Substitutions in a nanobody against a glutaredoxin domain-containing protein

The target is a glutaredoxin domain-containing protein from Bacillaceae.

Target sequence: MSTSIIVYTQQSCSHCHRQMEWMNKKHIPFEERDISNEDCRNEFLDLEGKGTPLTLLKSKNTNEIITGFNEKMLAKRLLLD

Starting nanobody, numbered sequentially along its chain: EVQLVESGGGQVETGGSLRLSCQASGSTDDILRVAWFRQRPGKEREFVATIWSVNGRTTYGSSVKGRFTISRDNAKSTVYLQMNSLKPEDTAVYYCYAAIIGSDSWGQGTQVTVSS

In silico complex, binder last:
């Protein structure tokens, strides 16, 4: 059982701060990757990222990408309903 | 696809203990978290406990905190719910739930009955 929850962010992104606050409130563990870092930016572009926040749910086998602070989709995938 | 099989339900007296098991099979590497929910007679299904795959972090519903413990054995692909200091209000059908990348899965439920 080896999954990752990654949020790609920018420092000036208000939706990124709102999503991370929401995730912390819900006790959802995640790793923040700031795209000002070159490696994180290359990852974001390889995912065809168009804006932040971008949430990556990843395993050895598959990934799912959620674009923007989509609270309904994040809750559906990470919480129940 | 992930299948969940629950076991360990039964009848126990007030103050007793019981351990539920939830064994996962299939694409278990895709599991984001495993949780227990319960449905008491005449009530809506309610959250009991969760454990996250990424770091093993746990959270609990307020009515069970301090009495119930969720844990996992990764080698067996099994999640446990240790229930101590059981009360009649813990009587419910207990369901194992898995959040999986792109989907979710529910177990069949196991009955726990706590007698006075």

All structures here are computed, and every effect on binding is a prediction that no experiment has checked.

The first mutant changes V to A at position 54 in CDR2, where the valine rests against target P29. It is predicted to bind more tightly and becomes the parent, the design on which further substitutions are made. The alanine only grazes target T3 and P29, but neighboring binder S53 gains hydrogen bonds to the backbone of target S2 and T3. A smaller side chain may let the loop settle closer.

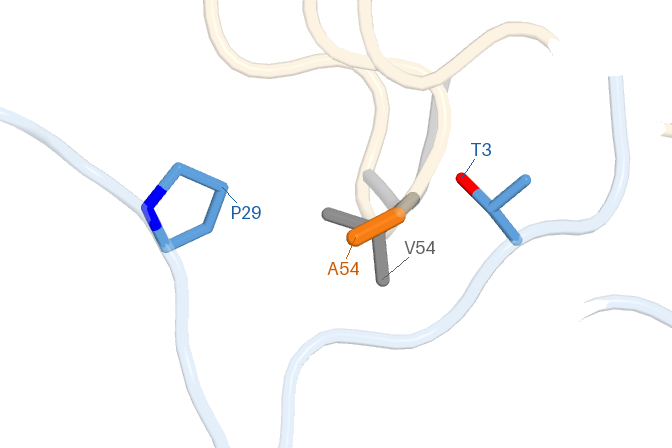
V to A at position 54, with the old side chain in gray, the new one in orange, and target T3 and P29 in blue. Dashes in these pictures mark polar contacts in a single prediction; the discussion ignores those that don't recur across predictions.

Next comes R to E at position 57 in CDR2. The arginine lies against target H27 and hydrogen bonds to it. The substitution is predicted to be harmless but no help, and the parent is kept. Glutamate hardly reaches the histidine, which suggests that the arginine's contacts contribute little.

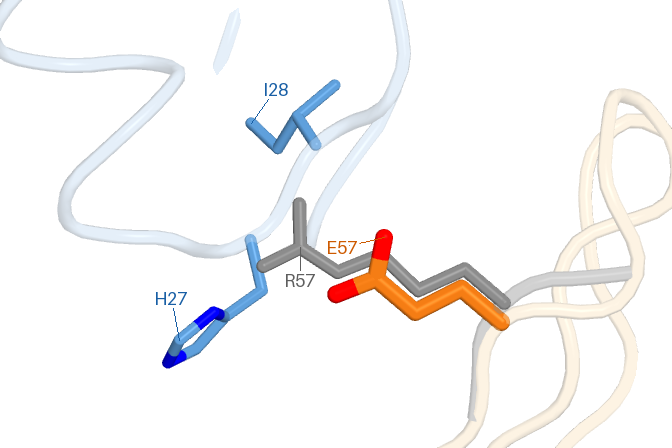
R to E at position 57, beside target H27 and I28.

In CDR3, binder I101 nestles against target L57, K58, S59 and T62. With I to H at position 101, the modelled interaction gets much weaker, and the mutant cannot be placed reliably on the target. A flat, polar ring is probably a poor replacement for a branched hydrocarbon next to target L57.

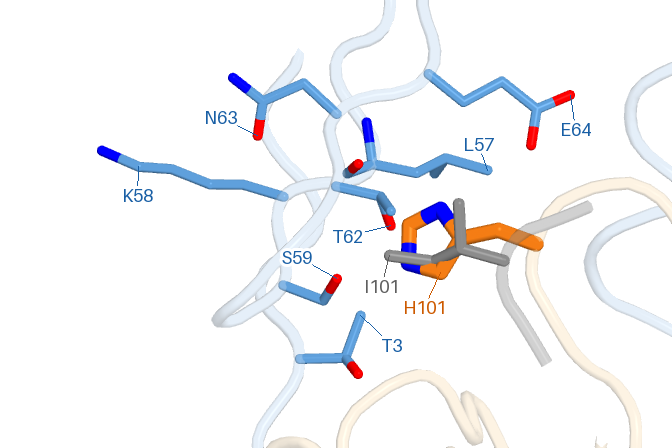
I to H at position 101, among target L57, K58, S59 and T62.

The substitution S to G at position 53 removes a CDR2 side chain that touches target M1 and hydrogen bonds to the backbone of target S2 and T3. It is strongly disfavored by the calculation. Glycine keeps only faint contact with target M1 and T3. Lost packing against the methionine, or a more flexible loop, could account for the cost.

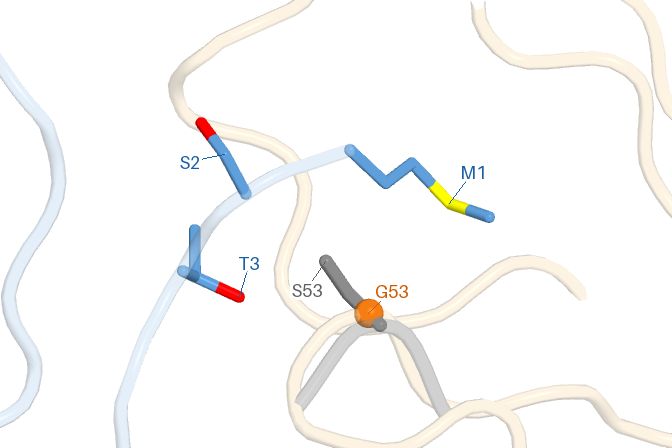
S to G at position 53, near target M1, S2 and T3.

Also in CDR2, N to Y at position 55 enlarges a residue that leans on target P29. Predicted binding is essentially unchanged, so the parent stays. Tyrosine meets the same proline. Elsewhere, binder L32 and R57 gain contact with target L78 and P29, respectively, while binder R57 and I101 lose packing against target H27 and S59. The ring seems to fit without adding a net advantage.

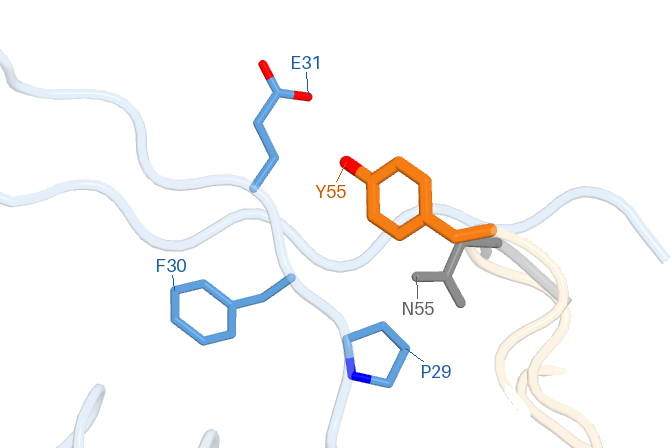
N to Y at position 55, with target P29, F30 and E31.

Another mutant carries I to D at position 101, replacing the isoleucine that sits against target L57, K58, S59 and T62. It is predicted to bind far more weakly, and no dependable model of the complex emerges. Although a target lysine is nearby, the site appears to need nonpolar packing, which a short, charged side chain cannot supply.

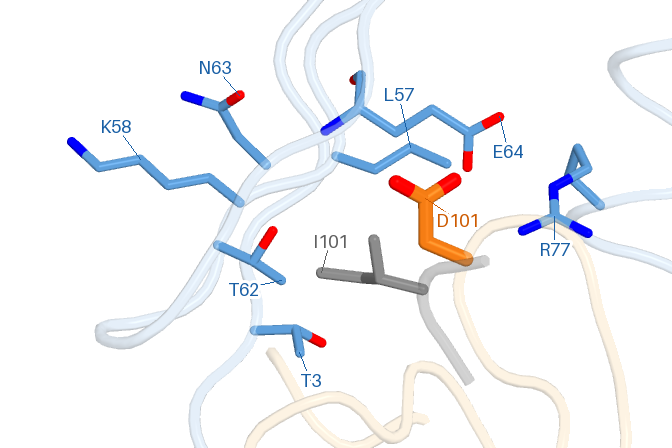
I to D at position 101, overlaid on the parent's pose, with target L57, K58, T62 and E64.

Three substitutions now come together: D to N at position 30 in CDR1, and S to A at position 53 and N to E at position 55 in CDR2. In the parent, D30 hydrogen bonds to target S59 and N61, the serine engages target M1, S2 and T3, and the asparagine touches target P29. The combination is predicted to improve binding, and all three are carried forward.

Binder N30 keeps the bond to target S59, the alanine still contacts target M1, and the glutamate still contacts target P29. Binder V34 also reaches the methionine, and binder R57 shifts its packing from target H27 to P29. Hydrogen bonds are lost, including those of the serine and one from binder W52 to target H27, so the contacts do not readily explain the gain, and no single substitution can take credit. Still, the acceptance of alanine suggests that glycine's cost at position 53 was not simply a matter of missing hydrogen bonds.

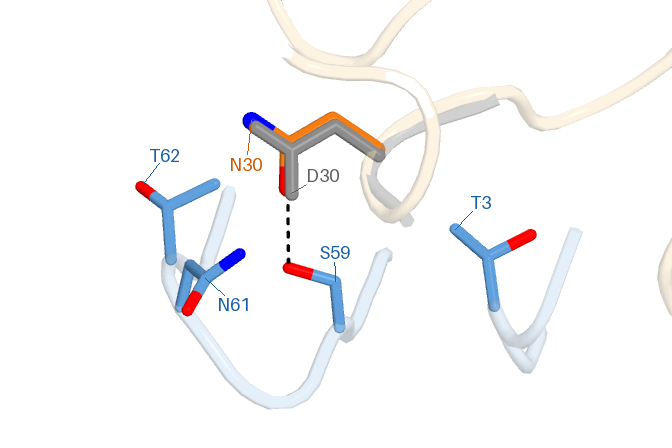
D to N at position 30, near target T3, S59, N61 and T62.

The next substitution is A to L at position 99 in CDR3, where alanine only brushes target R77. The modelled interaction gets stronger, and this mutant becomes the parent. Leucine reaches L78 in a target helix. Binder R33, A35 and F47 gain contact with target L80 as binder W106 loses it, and binder V34 leaves target M1. The longer side chain probably fills space beside a hydrophobic part of the target that alanine leaves uncovered.

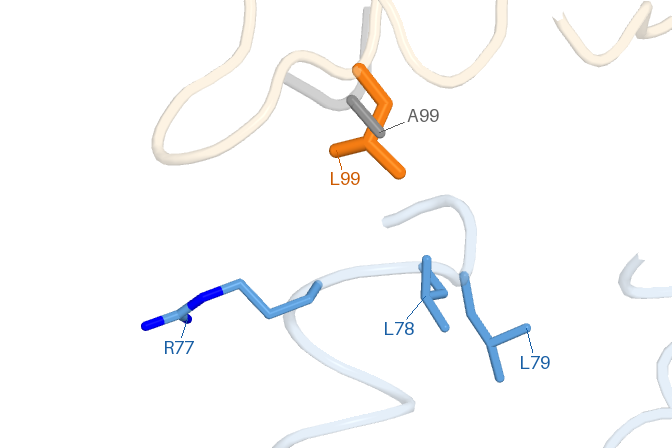
A to L at position 99, beside target R77, L78 and L79.

One mutant combines I to L at position 31, R to S at position 57 and G to Y at position 102, one in each CDR. The isoleucine touches target M1 and bonds through its backbone to target T3, the arginine lies on target P29, and the glycine skims target E64. Together they are predicted to be very harmful.

Leucine preserves the isoleucine's contacts, while serine scarcely reaches the proline. Tyrosine lies against target T62 and E64 and hydrogen bonds to the backbone of target N63. However, binder F37, A54 and N74 lose their respective contacts with target L80, P29 and M1. The cause is not isolated, but local gains may come at the expense of the overall fit.

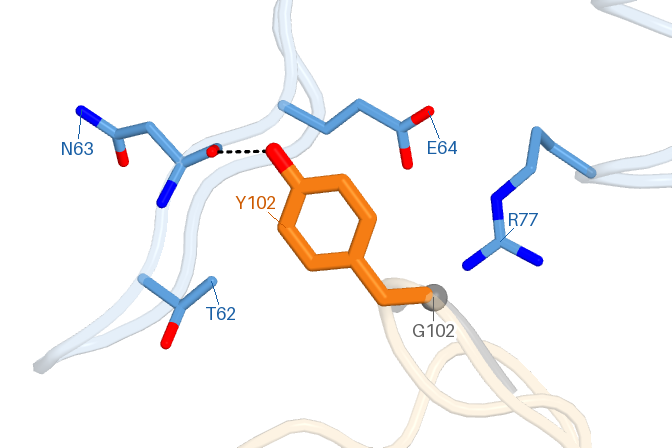
G to Y at position 102, with target T62, N63, E64 and R77.

Another set comprises A to Y at position 53, T to Y at position 59 and L to Y at position 99, where the parent's residues touch target M1, H27 and L78, respectively. The calculation heavily disfavors this mutant and finds no convincing placement for it. Three large rings may crowd the interface, though their separate effects are unknown.

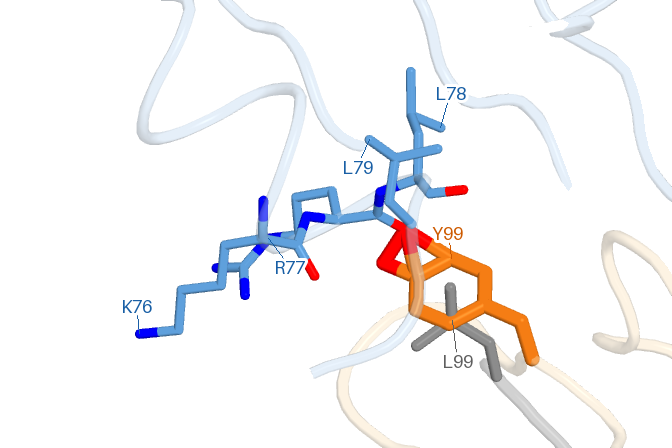
L to Y at position 99, near target K76, R77, L78 and L79.

In CDR1, R to L at position 33 replaces an arginine that hydrogen bonds to the backbone of target L78 and lies along target L80. This is predicted to impair binding severely, leaving the arrangement of the complex uncertain. Leucine is shorter and has no hydrogen bond donor in its side chain, so the likely loss is a polar anchor among the target's leucines.

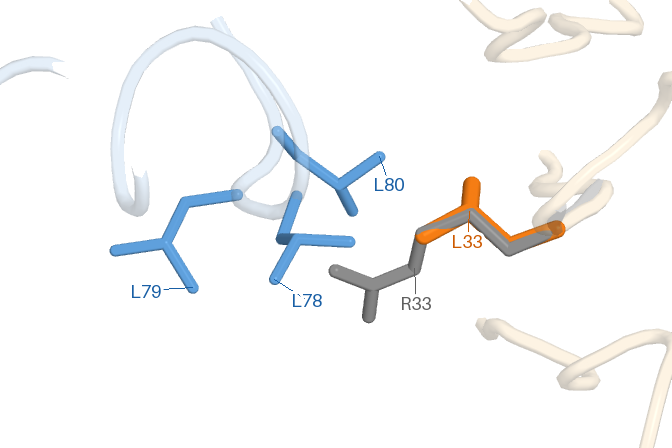
R to L at position 33, overlaid on the parent's pose, with target L78, L79 and L80.

Binder N30 hydrogen bonds to target S59. A mutant with N to L at position 30 is predicted to bind more weakly. Leucine makes only glancing contact with target T3, S59 and T62, and binder I101 loses its packing against target K58 and T62. This polar target loop seems to prefer a hydrogen bonding partner, which both aspartate and asparagine provide.

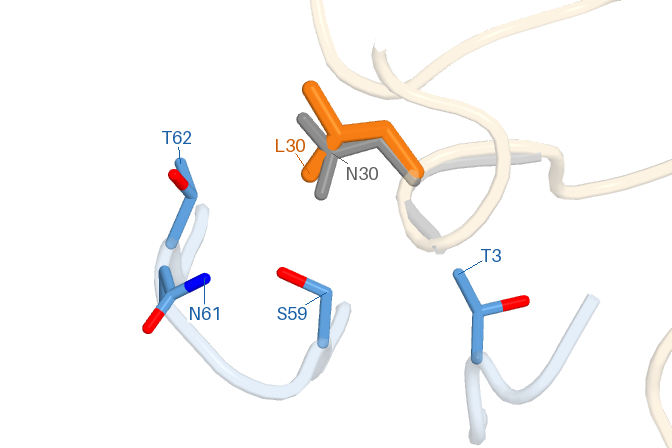
N to L at position 30, beside target T3, S59, N61 and T62.

In the current parent, I101 contacts target T3, L57, K58 and T62. The substitution I to N at position 101 makes the modelled interaction far weaker, with no trustworthy binding geometry. Asparagine is uncharged, so polarity and poor fit may be enough to disrupt this site even without aspartate's charge.

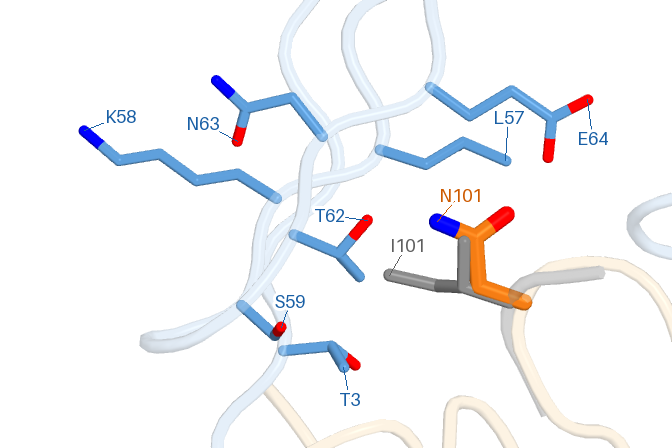
I to N at position 101, overlaid on the parent's pose, with target T3, L57, K58 and T62.

The next mutant has L to F at position 32 in CDR1, where leucine sits against target T3 and L57. It is strongly disfavored by the calculation. Phenylalanine keeps target T3 but trades target L57 for R77 and L78, and binder I101 loses contact with target T3. The ring is hydrophobic, but apparently too bulky to occupy the leucine's place against the target's strand.

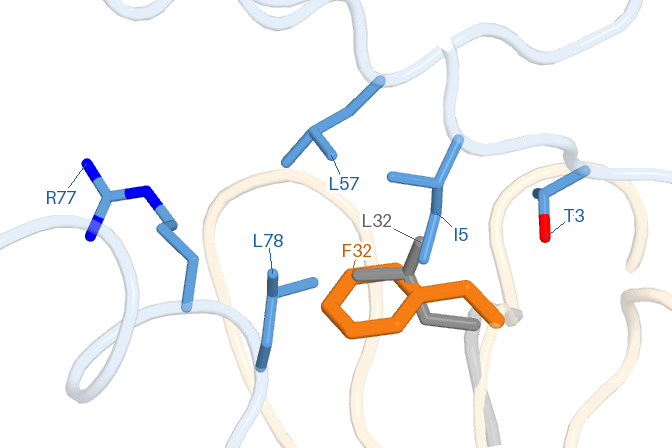
L to F at position 32, among target T3, I5, L57, R77 and L78.

With I to V at position 101, the side chain touching target T3, L57, K58 and T62 becomes one carbon smaller. The mutant is predicted to bind much more weakly. Valine retains target L57 and T62 and adds target N63, but gives up the other two. Binder L99 and I100 gain contacts with target R77, while binder W52 and N74 lose hydrogen bonds to the target's backbone and binder E55 leaves target P29. Even a conservative substitution seems able to shift the whole nanobody, suggesting that shape matters here as well as hydrophobicity.

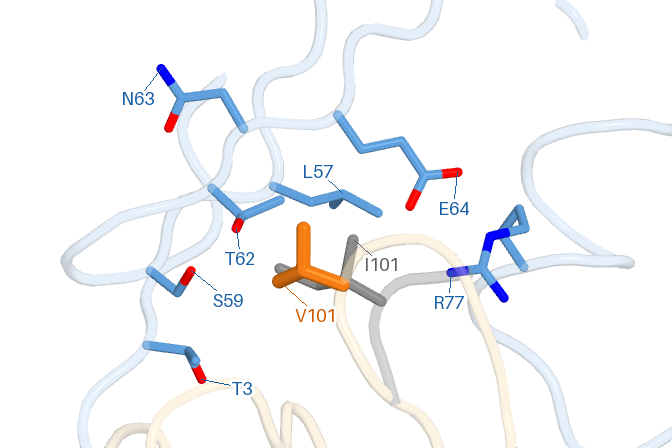
I to V at position 101, near target T3, L57, T62 and N63.

A further mutant joins D to E at position 29, W to S at position 52 and G to L at position 102. The aspartate lightly touches the target's first three residues and its S59 to N61 loop, and the glycine grazes target E64. The CDR2 tryptophan contacts target I5, I28, P29 and L78 and, in this parent, again hydrogen bonds to the backbone of target H27. The set is predicted to impair binding greatly and yields no reliable complex. Removing the tryptophan is a plausible cause, but this mutant cannot separate the three effects.

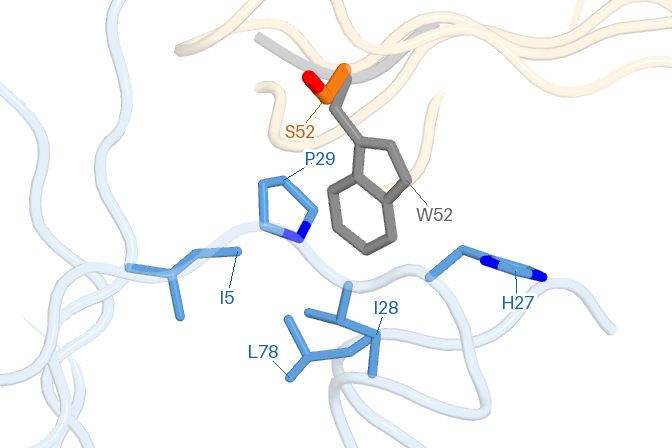
W to S at position 52, overlaid on the parent's pose, with target I5, H27, I28, P29 and L78.

At the end of CDR1, A to I at position 35 enlarges a residue that touches target L80. The modelled interaction gets weaker. Isoleucine still meets that leucine, but binder R33 and F47 no longer do, and binder W52 loses its hydrogen bond to target H27. Added bulk probably displaces neighbors at a site that is already well filled.

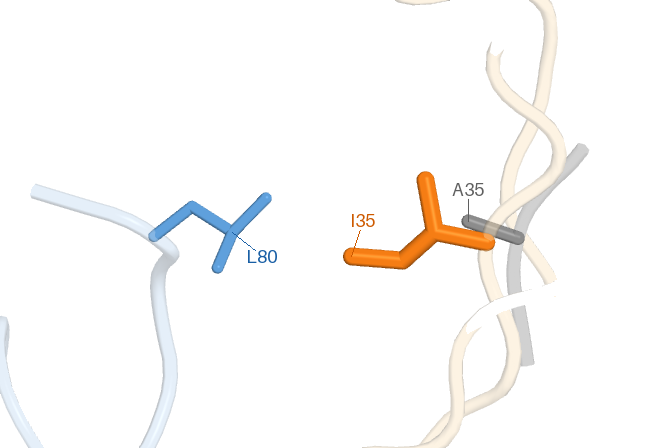
A to I at position 35, beside target L80.

The single substitution W to V at position 52 replaces the ring that spans target I5, I28, P29 and L78 and bonds to target H27. It is predicted to be very harmful, and the calculation settles on no clear binding mode. Valine is nonpolar too, but presumably cannot cover so broad a patch, and it lacks the indole's hydrogen bond donor.

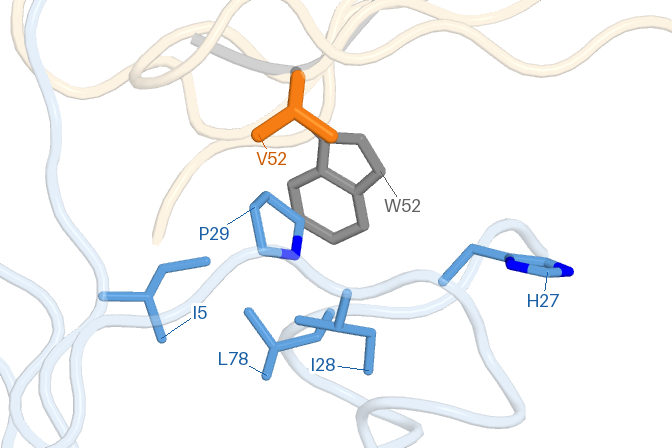
W to V at position 52, overlaid on the parent's pose, with target I5, H27, I28, P29 and L78.

Back in CDR1, L to N at position 32 exchanges the leucine against target T3 and L57 for an amide of similar shape. The mutant is predicted to bind far more weakly, and its position on the target is unresolved. Burying a polar group beside target L57 likely costs interactions with water that the site cannot repay.

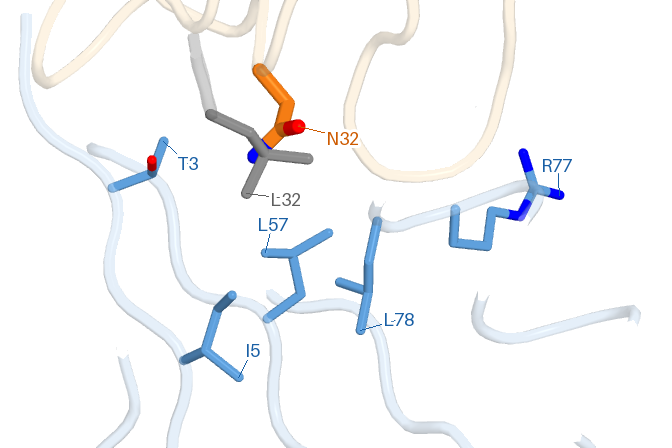
L to N at position 32, overlaid on the parent's pose, with target T3, I5, L57, R77 and L78.

The best design overall is therefore the parent that emerges from the leucine substitution in CDR3. It carries D to N at position 30, S to A at position 53, V to A at position 54, N to E at position 55 and A to L at position 99. It is predicted to bind much more tightly than the starting nanobody, and its interface is modelled with confidence.

Final sequence: EVQLVESGGGQVETGGSLRLSCQASGSTDNILRVAWFRQRPGKEREFVATIWAAEGRTTYGSSVKGRFTISRDNAKSTVYLQMNSLKPEDTAVYYCYALIIGSDSWGQGTQVTVSS

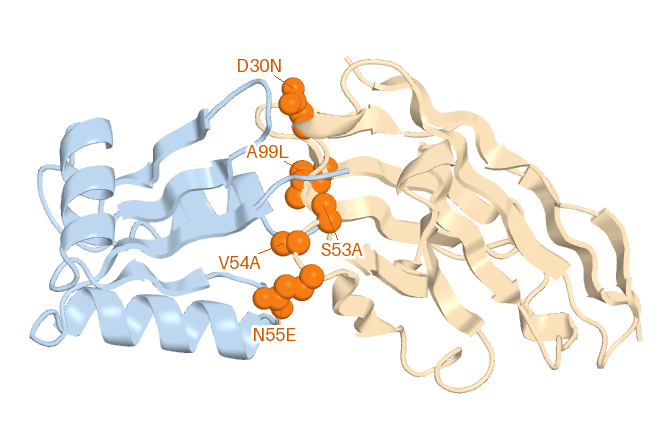
The final complex, with the target in pale blue, the binder in pale orange, and side chains that differ from the start as orange spheres.

Against this target, the predictions favor closely fitted nonpolar side chains supported by a few hydrogen bonds. Four binder positions appear to carry the interface: leucine at 32 and isoleucine at 101 against target T3 and L57, tryptophan at 52 across target I5, I28, P29 and L78, and arginine at 33 bonding to the backbone of target L78. Leucine at binder position 99 adds useful packing on that same target leucine. Elsewhere in the binder, the calculation prefers a hydrogen bonding residue at 30 and small side chains at 35, 53 and 54, while 55 and 57 tolerate some variety. It disfavors polar or differently shaped residues at 32 and 101, a small residue at 52, leucine at 30 or 33, glycine at 53, and extra bulk at 35, where target L80 is already surrounded.